Target, an HTH domain-containing protein from Clostridium: MEKIIQISHQIAYLSNMIYMLSDGILIINEADRIKGVIDILISEFEIKYETLAIYAKLELEDVQNFMDDTNSISIEKKYKLAVAVLFFHYLFERLPN

Starting binder, a 91-residue minibinder: MKKSKKSKKERKREKIEEIVEIAQDANDDVLEVIVKHPDDIEKIAKAIGEAVAKLVKDIEKKGLLSDKQIKDIVLHLEYLFLFLYFSFIKN

Co-folded model of the target and the binder:
Amino acid sequence: MEKIIQISHQIAYLSNMIYMLSDGILIINEADRIKGVIDILISEFEIKYETLAIYAKLELEDVQNFMDDTNSISIEKKYKLAVAVLFFHYLFERLPN
Amino acid sequence: MKKSKKSKKERKREKIEEIVEIAQDANDDVLEVIVKHPDDIEKIAKAIGEAVAKLVKDIEKKGLLSDKQIKDIVLHLEYLFLFLYFSFIKN
Repeated sequence: MEKIIQISHQIAYLSNMIYMLSDGILIINEADRIKGVIDILISEFEIKYETLAIYAKLELEDVQNFMDDTNSISIEKKYKLAVAVLFFHYLFERLPN
Repeated sequence: MKKSKKSKKERKREKIEEIVEIAQDANDDVLEVIVKHPDDIEKIAKAIGEAVAKLVKDIEKKGLLSDKQIKDIVLHLEYLFLFLYFSFIKN
């Protein structure tokens, strides 16, 4: 009984690792991925840097600095920006017209 | 300036903006716990659950989404908070 449960947890763990390795490009640099999603929001969904700053609770300069160098703003600010950007993109993709 | 009739595209965008604003209020609550207890995963997971529960109530009160849409968003947002925590904070 205990060995079967332990093997099941190991199988789930290995499956998650294999899945992550299969998507390895997505894990290499999450900040660069966020930049790419910002570009999509602006180009495809006509969102402005000013709008992203408002809904991330950041200054426009913070967003501009992030786009110039993803390490130029604090981790807390990157977290705020990432949540806003990724959730905007999710909602635009998933919600009907 | 004269107020014009909003298009379907504008109404969708305004709805999304309102939902993201509510999500950033939830994010503020989660970040407060992350900053204070960055290694306490149980506290952070609890904070995520409580923040998302409040988000659901706010979205429901404003009539922004259907019950099915709320269910999907809750799962996505909980995952997003955890994923970003492990990607930016824990790692």

The site is largely helical and centres on the target stretch from E76 to L95, which displays the aromatic rings of Y79, F87, F88, Y90 and F92. Target E30, E46, Y55 and K57 lie around it. The binder meets this surface mainly with helices 1 and 3. Every structure described here, and every statement about binding, comes from computational prediction rather than measurement.

Each mutant carries one replacement and is compared with the parent sequence, meaning the best design up to that point. Target residues are identified as such, and all others belong to the binder.

H76A, in helix 3, is predicted to leave binding essentially unchanged. Histidine lies against target F87 and Y90, whereas alanine reaches only Y90. The imidazole ring therefore seems to contribute little, and the starting design remains the parent sequence.

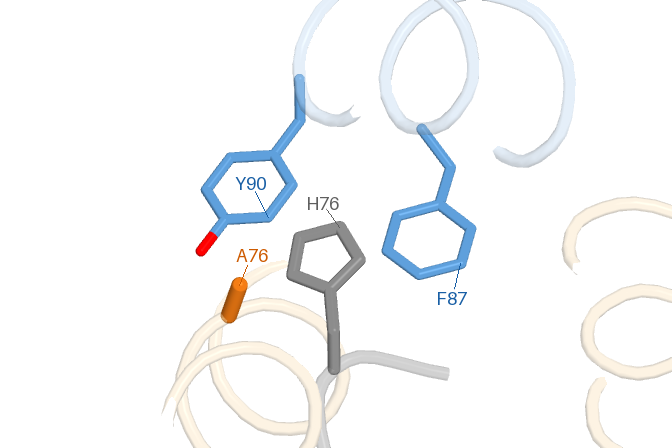
H76A beside target F87 and Y90, with the old side chain in gray, the new one in orange and target residues in blue. Only one of the repeated predictions is pictured each time, with dashes for its possible hydrogen bonds; some don't hold up in repeat predictions, and the text doesn't count them.

R13F, in helix 1, is predicted to weaken binding severely. Arginine donates a hydrogen bond to the backbone of target E46 while resting on target I47 and F92. Phenylalanine keeps the nonpolar contacts and adds target F88, but cannot form the hydrogen bond. Extra packing apparently does not make up for losing a positively charged donor next to an acidic residue, so R13 stays.

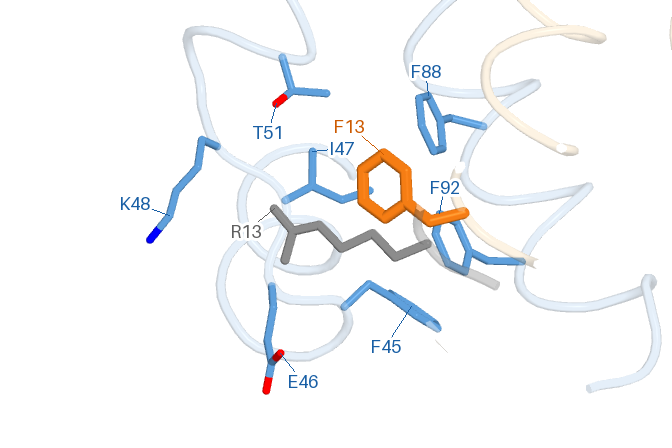
R13F with target F45, E46, I47, F88 and F92.

L84I, in helix 3, is predicted to impair binding. Leucine fits among target Y79, A82, V83 and L86, and isoleucine no longer reaches the last of these. Nearby, binder F81 loses both its backbone hydrogen bond to target Y79 and its packing there. The two side chains are the same size, which suggests that branching close to the backbone is the difficulty. Leucine is retained.

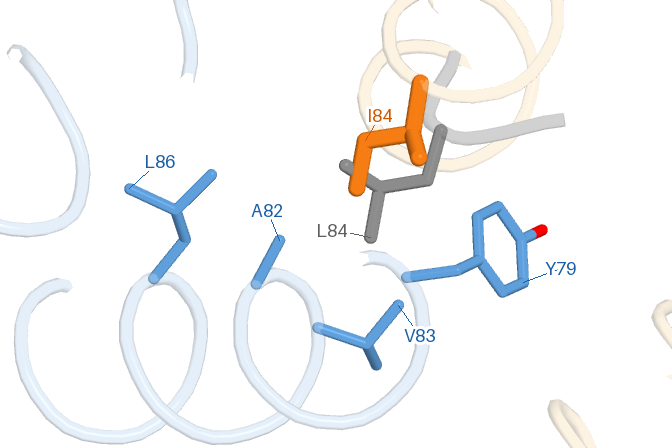
L84I among target Y79, A82, V83 and L86.

Q69Y, in helix 3, is predicted to strengthen binding. Glutamine touches target L95, and tyrosine extends the contact to target P96. A flat aromatic ring is a good partner for leucine and proline, so better coverage of this nonpolar loop is a plausible cause. Farther along the helix, binder Y79 and L82 also meet target M20 and M17, respectively. This mutant becomes the parent sequence.

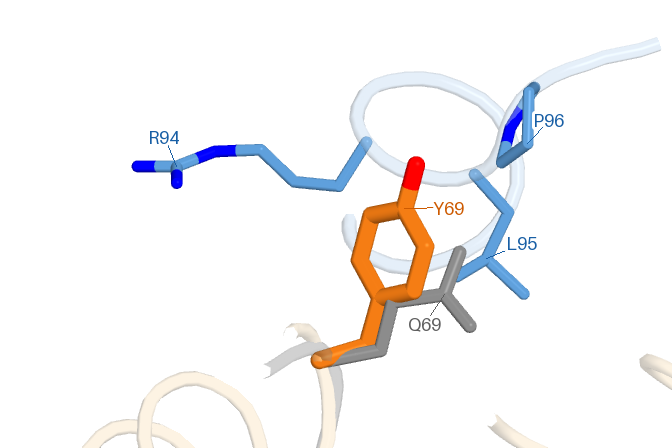
Q69Y near target R94, L95 and P96, with the old binder superimposed on the new pose.

L84Y is predicted to destabilize the complex. Tyrosine reaches target E30 and I34 and forms a hydrogen bond with the glutamate, but gives up leucine's contact with target V83. As with isoleucine, binder F81 stops packing against target Y79. The pocket appears to suit the shape of leucine, and a new hydrogen bond does not rescue a larger ring. The replacement is dropped.

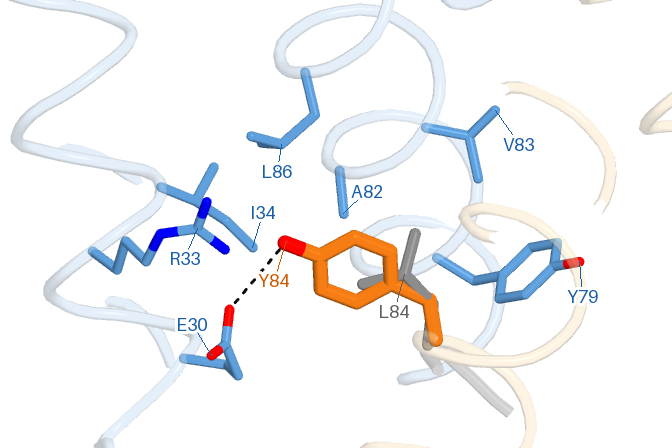
L84Y with target E30, I34, Y79, A82, V83 and L86.

With I34M, in helix 1, the mutant is predicted to bind more weakly. Both side chains lie against target Y79, while minor contacts shift elsewhere, including a new one between V35 and target E76. These differences offer no clear explanation, although methionine's greater flexibility could carry a cost. I34 is kept.

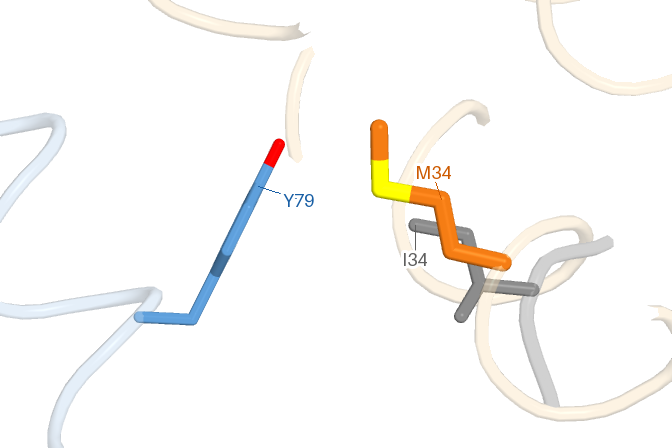
I34M next to target Y79.

K9L, in helix 1, has no appreciable effect on predicted binding. The salt bridge from lysine to target E46 gives way to simple packing against the same residue. This ion pair seems dispensable, perhaps because water competes for it at the edge of the interface. The parent sequence is unchanged.

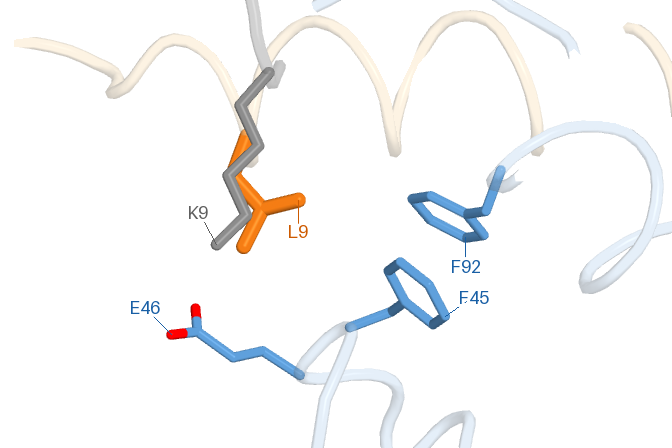
K9L near target F45, E46 and F92.

Y79P, in binder helix 3, is predicted to destabilize the complex greatly. The tyrosine rests on target M20, whereas proline only grazes target Y13. L80 also loses target F87, and in helix 1, Q24 and N27 lose target A56 and V83. Because the M20 contact also disappears in the harmless K9L mutant, the likelier cause is distortion of the helix by proline, which has no backbone amide hydrogen to donate. Tyrosine stays.

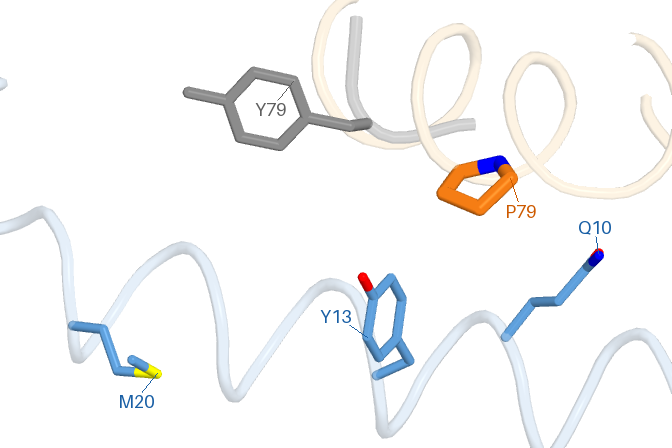
Binder Y79P with target Q10, Y13 and M20.

Q24M, in helix 1, is predicted to improve binding. Glutamine contacts target A56 and K57 and donates a hydrogen bond to the backbone of target K80. Methionine forgoes that bond and settles among target A56, K80, V83 and A84, while D28 takes up packing on target K57. Alanines, a valine and the aliphatic stem of a lysine make a mostly nonpolar recess, which probably suits a flexible hydrophobic chain better than an amide. The parent sequence now carries both Q69Y and Q24M.

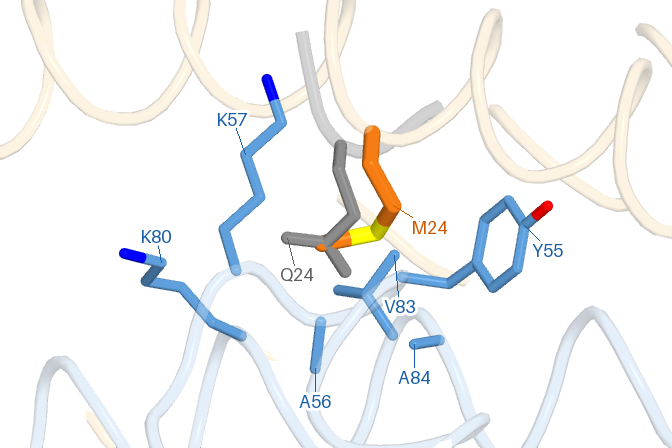
Q24M with target A56, K57, K80, V83 and A84.

I73Y, in helix 3, is predicted to impair binding sharply. Isoleucine sits against target F87, Y90 and L91. Tyrosine leaves the phenylalanine and extends toward target R94 and L95, and I19 also loses its hold on target F87. The ring may be too bulky for this space, and a new hydrogen bond from H76 to target Y90 does not compensate. The mutant is set aside.

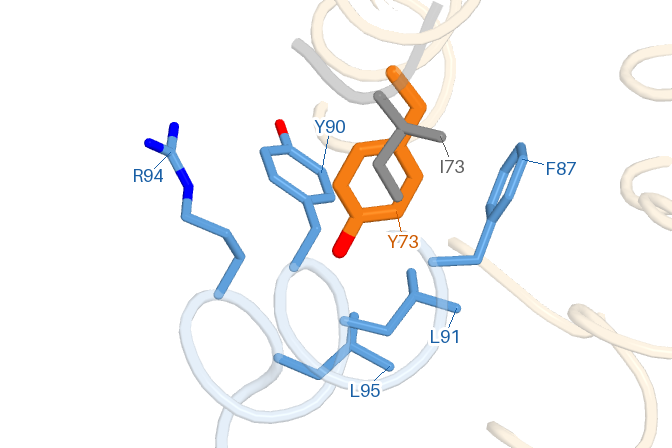
I73Y with target F87, Y90, L91, R94 and L95.

I73F is likewise predicted to weaken binding by a wide margin. Phenylalanine keeps isoleucine's partners, target F87, Y90 and L91, yet the packing around target F87 is rearranged: I19 again lets go, while V20, L55 and F81 move into contact. Since this ring has no hydroxyl, aromatic bulk is the more likely problem in both mutants. I73 remains.

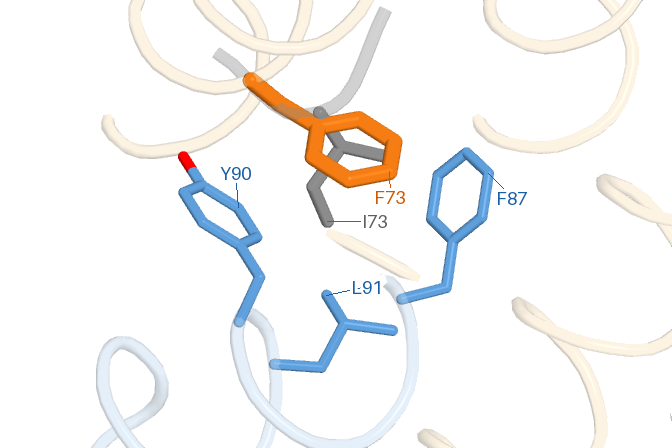
I73F against target F87, Y90 and L91.

E42F, in helix 2, is predicted neither to strengthen nor to weaken binding noticeably. Neither side chain makes a persistent contact with the target, so even this drastic change of chemistry has little to act on. It is not carried forward.

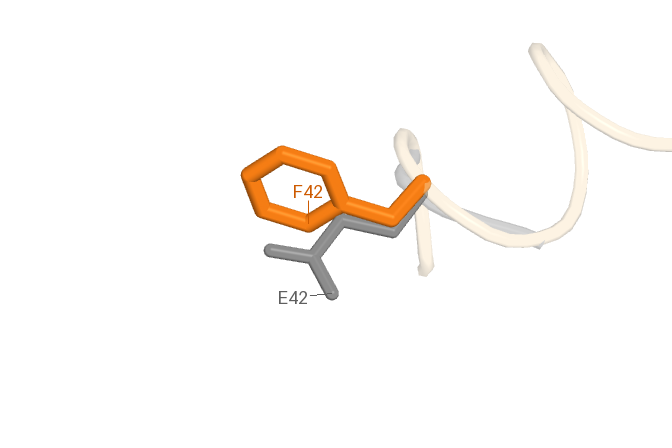
E42F, with the old binder superimposed on the new pose and no target residue close enough to be drawn.

F88Y, in binder helix 3, is predicted to weaken binding. Phenylalanine lies among target E30, A31, K78 and A82. Tyrosine trades target A31 for target Y79, which I89 ceases to touch. The added hydroxyl finds no hydrogen-bond partner on the target and may displace the ring from its preferred seat. Phenylalanine is retained.

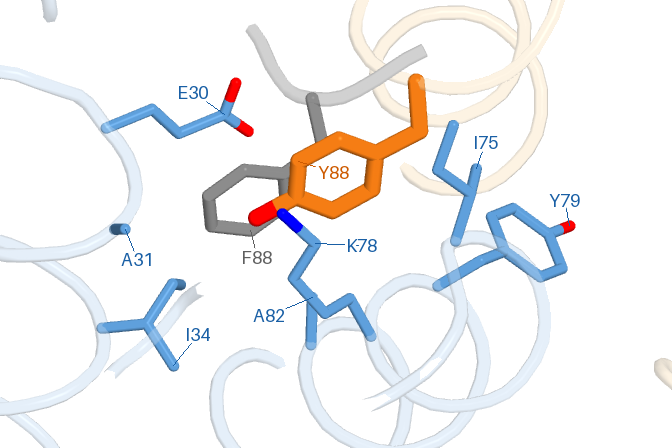
Binder F88Y with target E30, A31, K78, Y79 and A82.

For D72R, in helix 3, predicted binding is about the same as that of the parent sequence. Aspartate forms a salt bridge with target R94, whereas arginine merely brushes target Y90. Tolerance of a charge reversal suggests that this ion pair, like the one at K9, adds little. D72 is left in place.

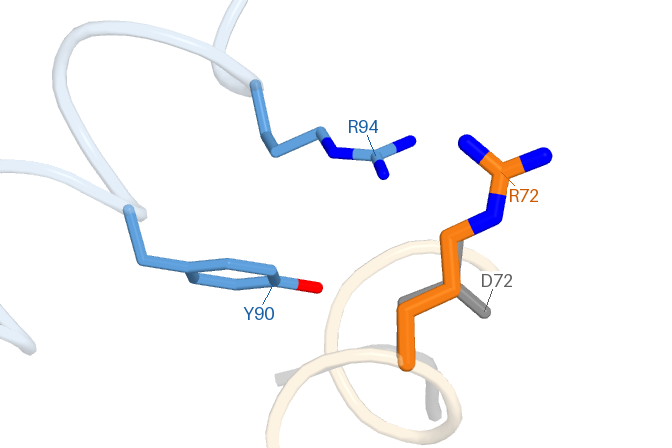
D72R near target Y90 and R94.

M24N is predicted to destabilize the complex markedly. Asparagine abandons methionine's contacts with target A56, K80, V83 and A84, turning instead to target K57 and a hydrogen bond with the backbone of target Y55. The short polar side chain presumably leaves the recess unfilled. This agrees with the earlier preference for methionine over glutamine, and M24 stays.

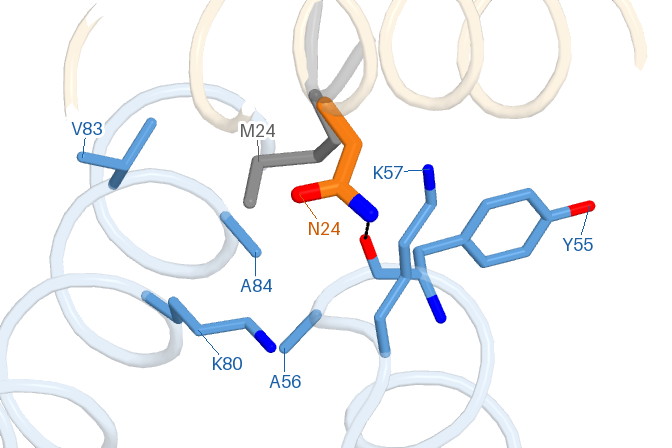
M24N with target Y55, A56, K57, K80, V83 and A84.

Binder F88R is predicted to impair binding greatly. Arginine loses the ring's contacts with target E30, A31, K78 and A82 and makes only glancing contact with target I75. The neighbouring F83 and L84 also part from target E30 and L86, respectively. No salt bridge forms with the nearby glutamate. Together with the tyrosine mutant, this points to a site that prefers a wholly nonpolar ring, and phenylalanine is kept.

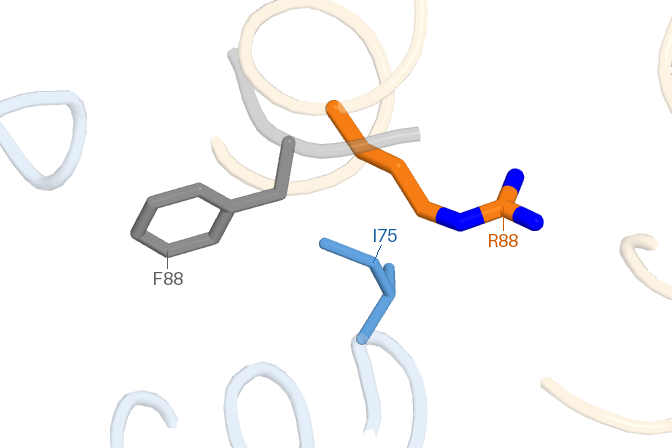
Binder F88R near target I75, with the old binder superimposed on the new pose.

H76D is predicted to weaken binding. Aspartate preserves histidine's packing on target Y90 and adds a hydrogen bond to it, but I19 and I73 both lose target F87. Alanine was tolerated here in the starting design, so the loss of the ring is an unlikely cause. More probably, a carboxylate is costly beside this aromatic patch or disturbs its packing. H76 is retained.

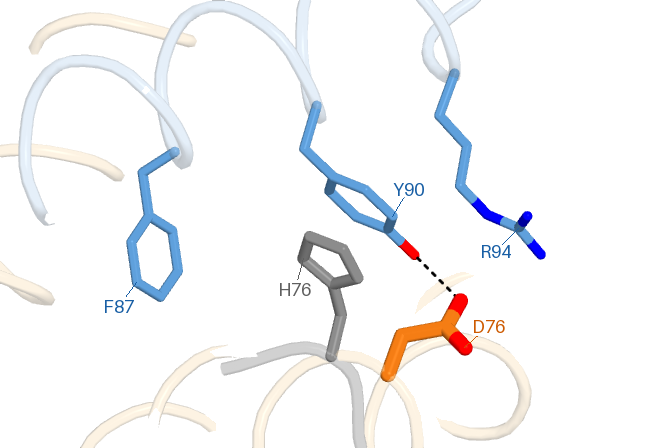
H76D with target F87, Y90 and R94.

The best design overall combines Q24M and Q69Y. It is predicted to bind much more strongly than the starting design, and its interface is modelled with confidence.

Its sequence is: MKKSKKSKKERKREKIEEIVEIAMDANDDVLEVIVKHPDDIEKIAKAIGEAVAKLVKDIEKKGLLSDKYIKDIVLHLEYLFLFLYFSFIKN

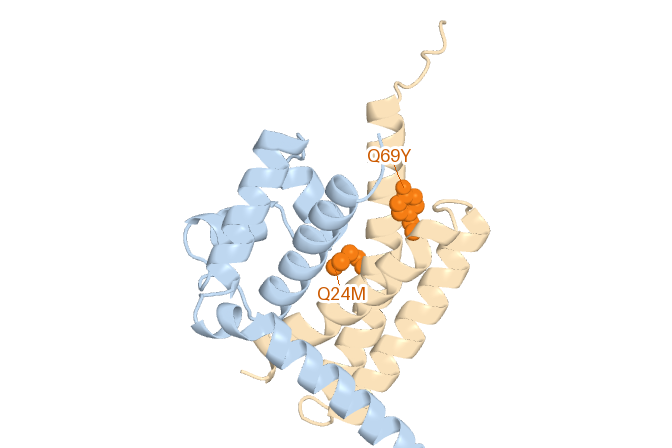
The final complex, with the target in pale blue, the binder in pale orange and the side chains that differ from the start as orange spheres.

For this target, the predictions favor closely fitted nonpolar side chains on two intact helices. In helix 1, position 24 is best served by a long hydrophobic residue such as methionine, filling the recess of target A56, K80, V83 and A84, and position 13 by an arginine directed at target E46. I16, I19 and V20 cover target F87, F88 and L91, although they were not varied, and isoleucine is preferred to methionine at 34. In helix 3, the predictions favor tyrosine at 69 over target L95 and P96, a compact isoleucine at 73, leucine at 84 and phenylalanine at 88.

They disfavor aromatic rings at 13, 73 and 84, branching near the backbone at 84, polar groups at 24 and 88, aspartate at 76 and proline within helix 3. The salt bridges at 9 and 72 appear individually optional, and position 42 lies outside the interface. Every replacement that brings a new hydrogen bond of its own is predicted to weaken binding, so such bonds are not worth pursuing here at the expense of hydrophobic fit.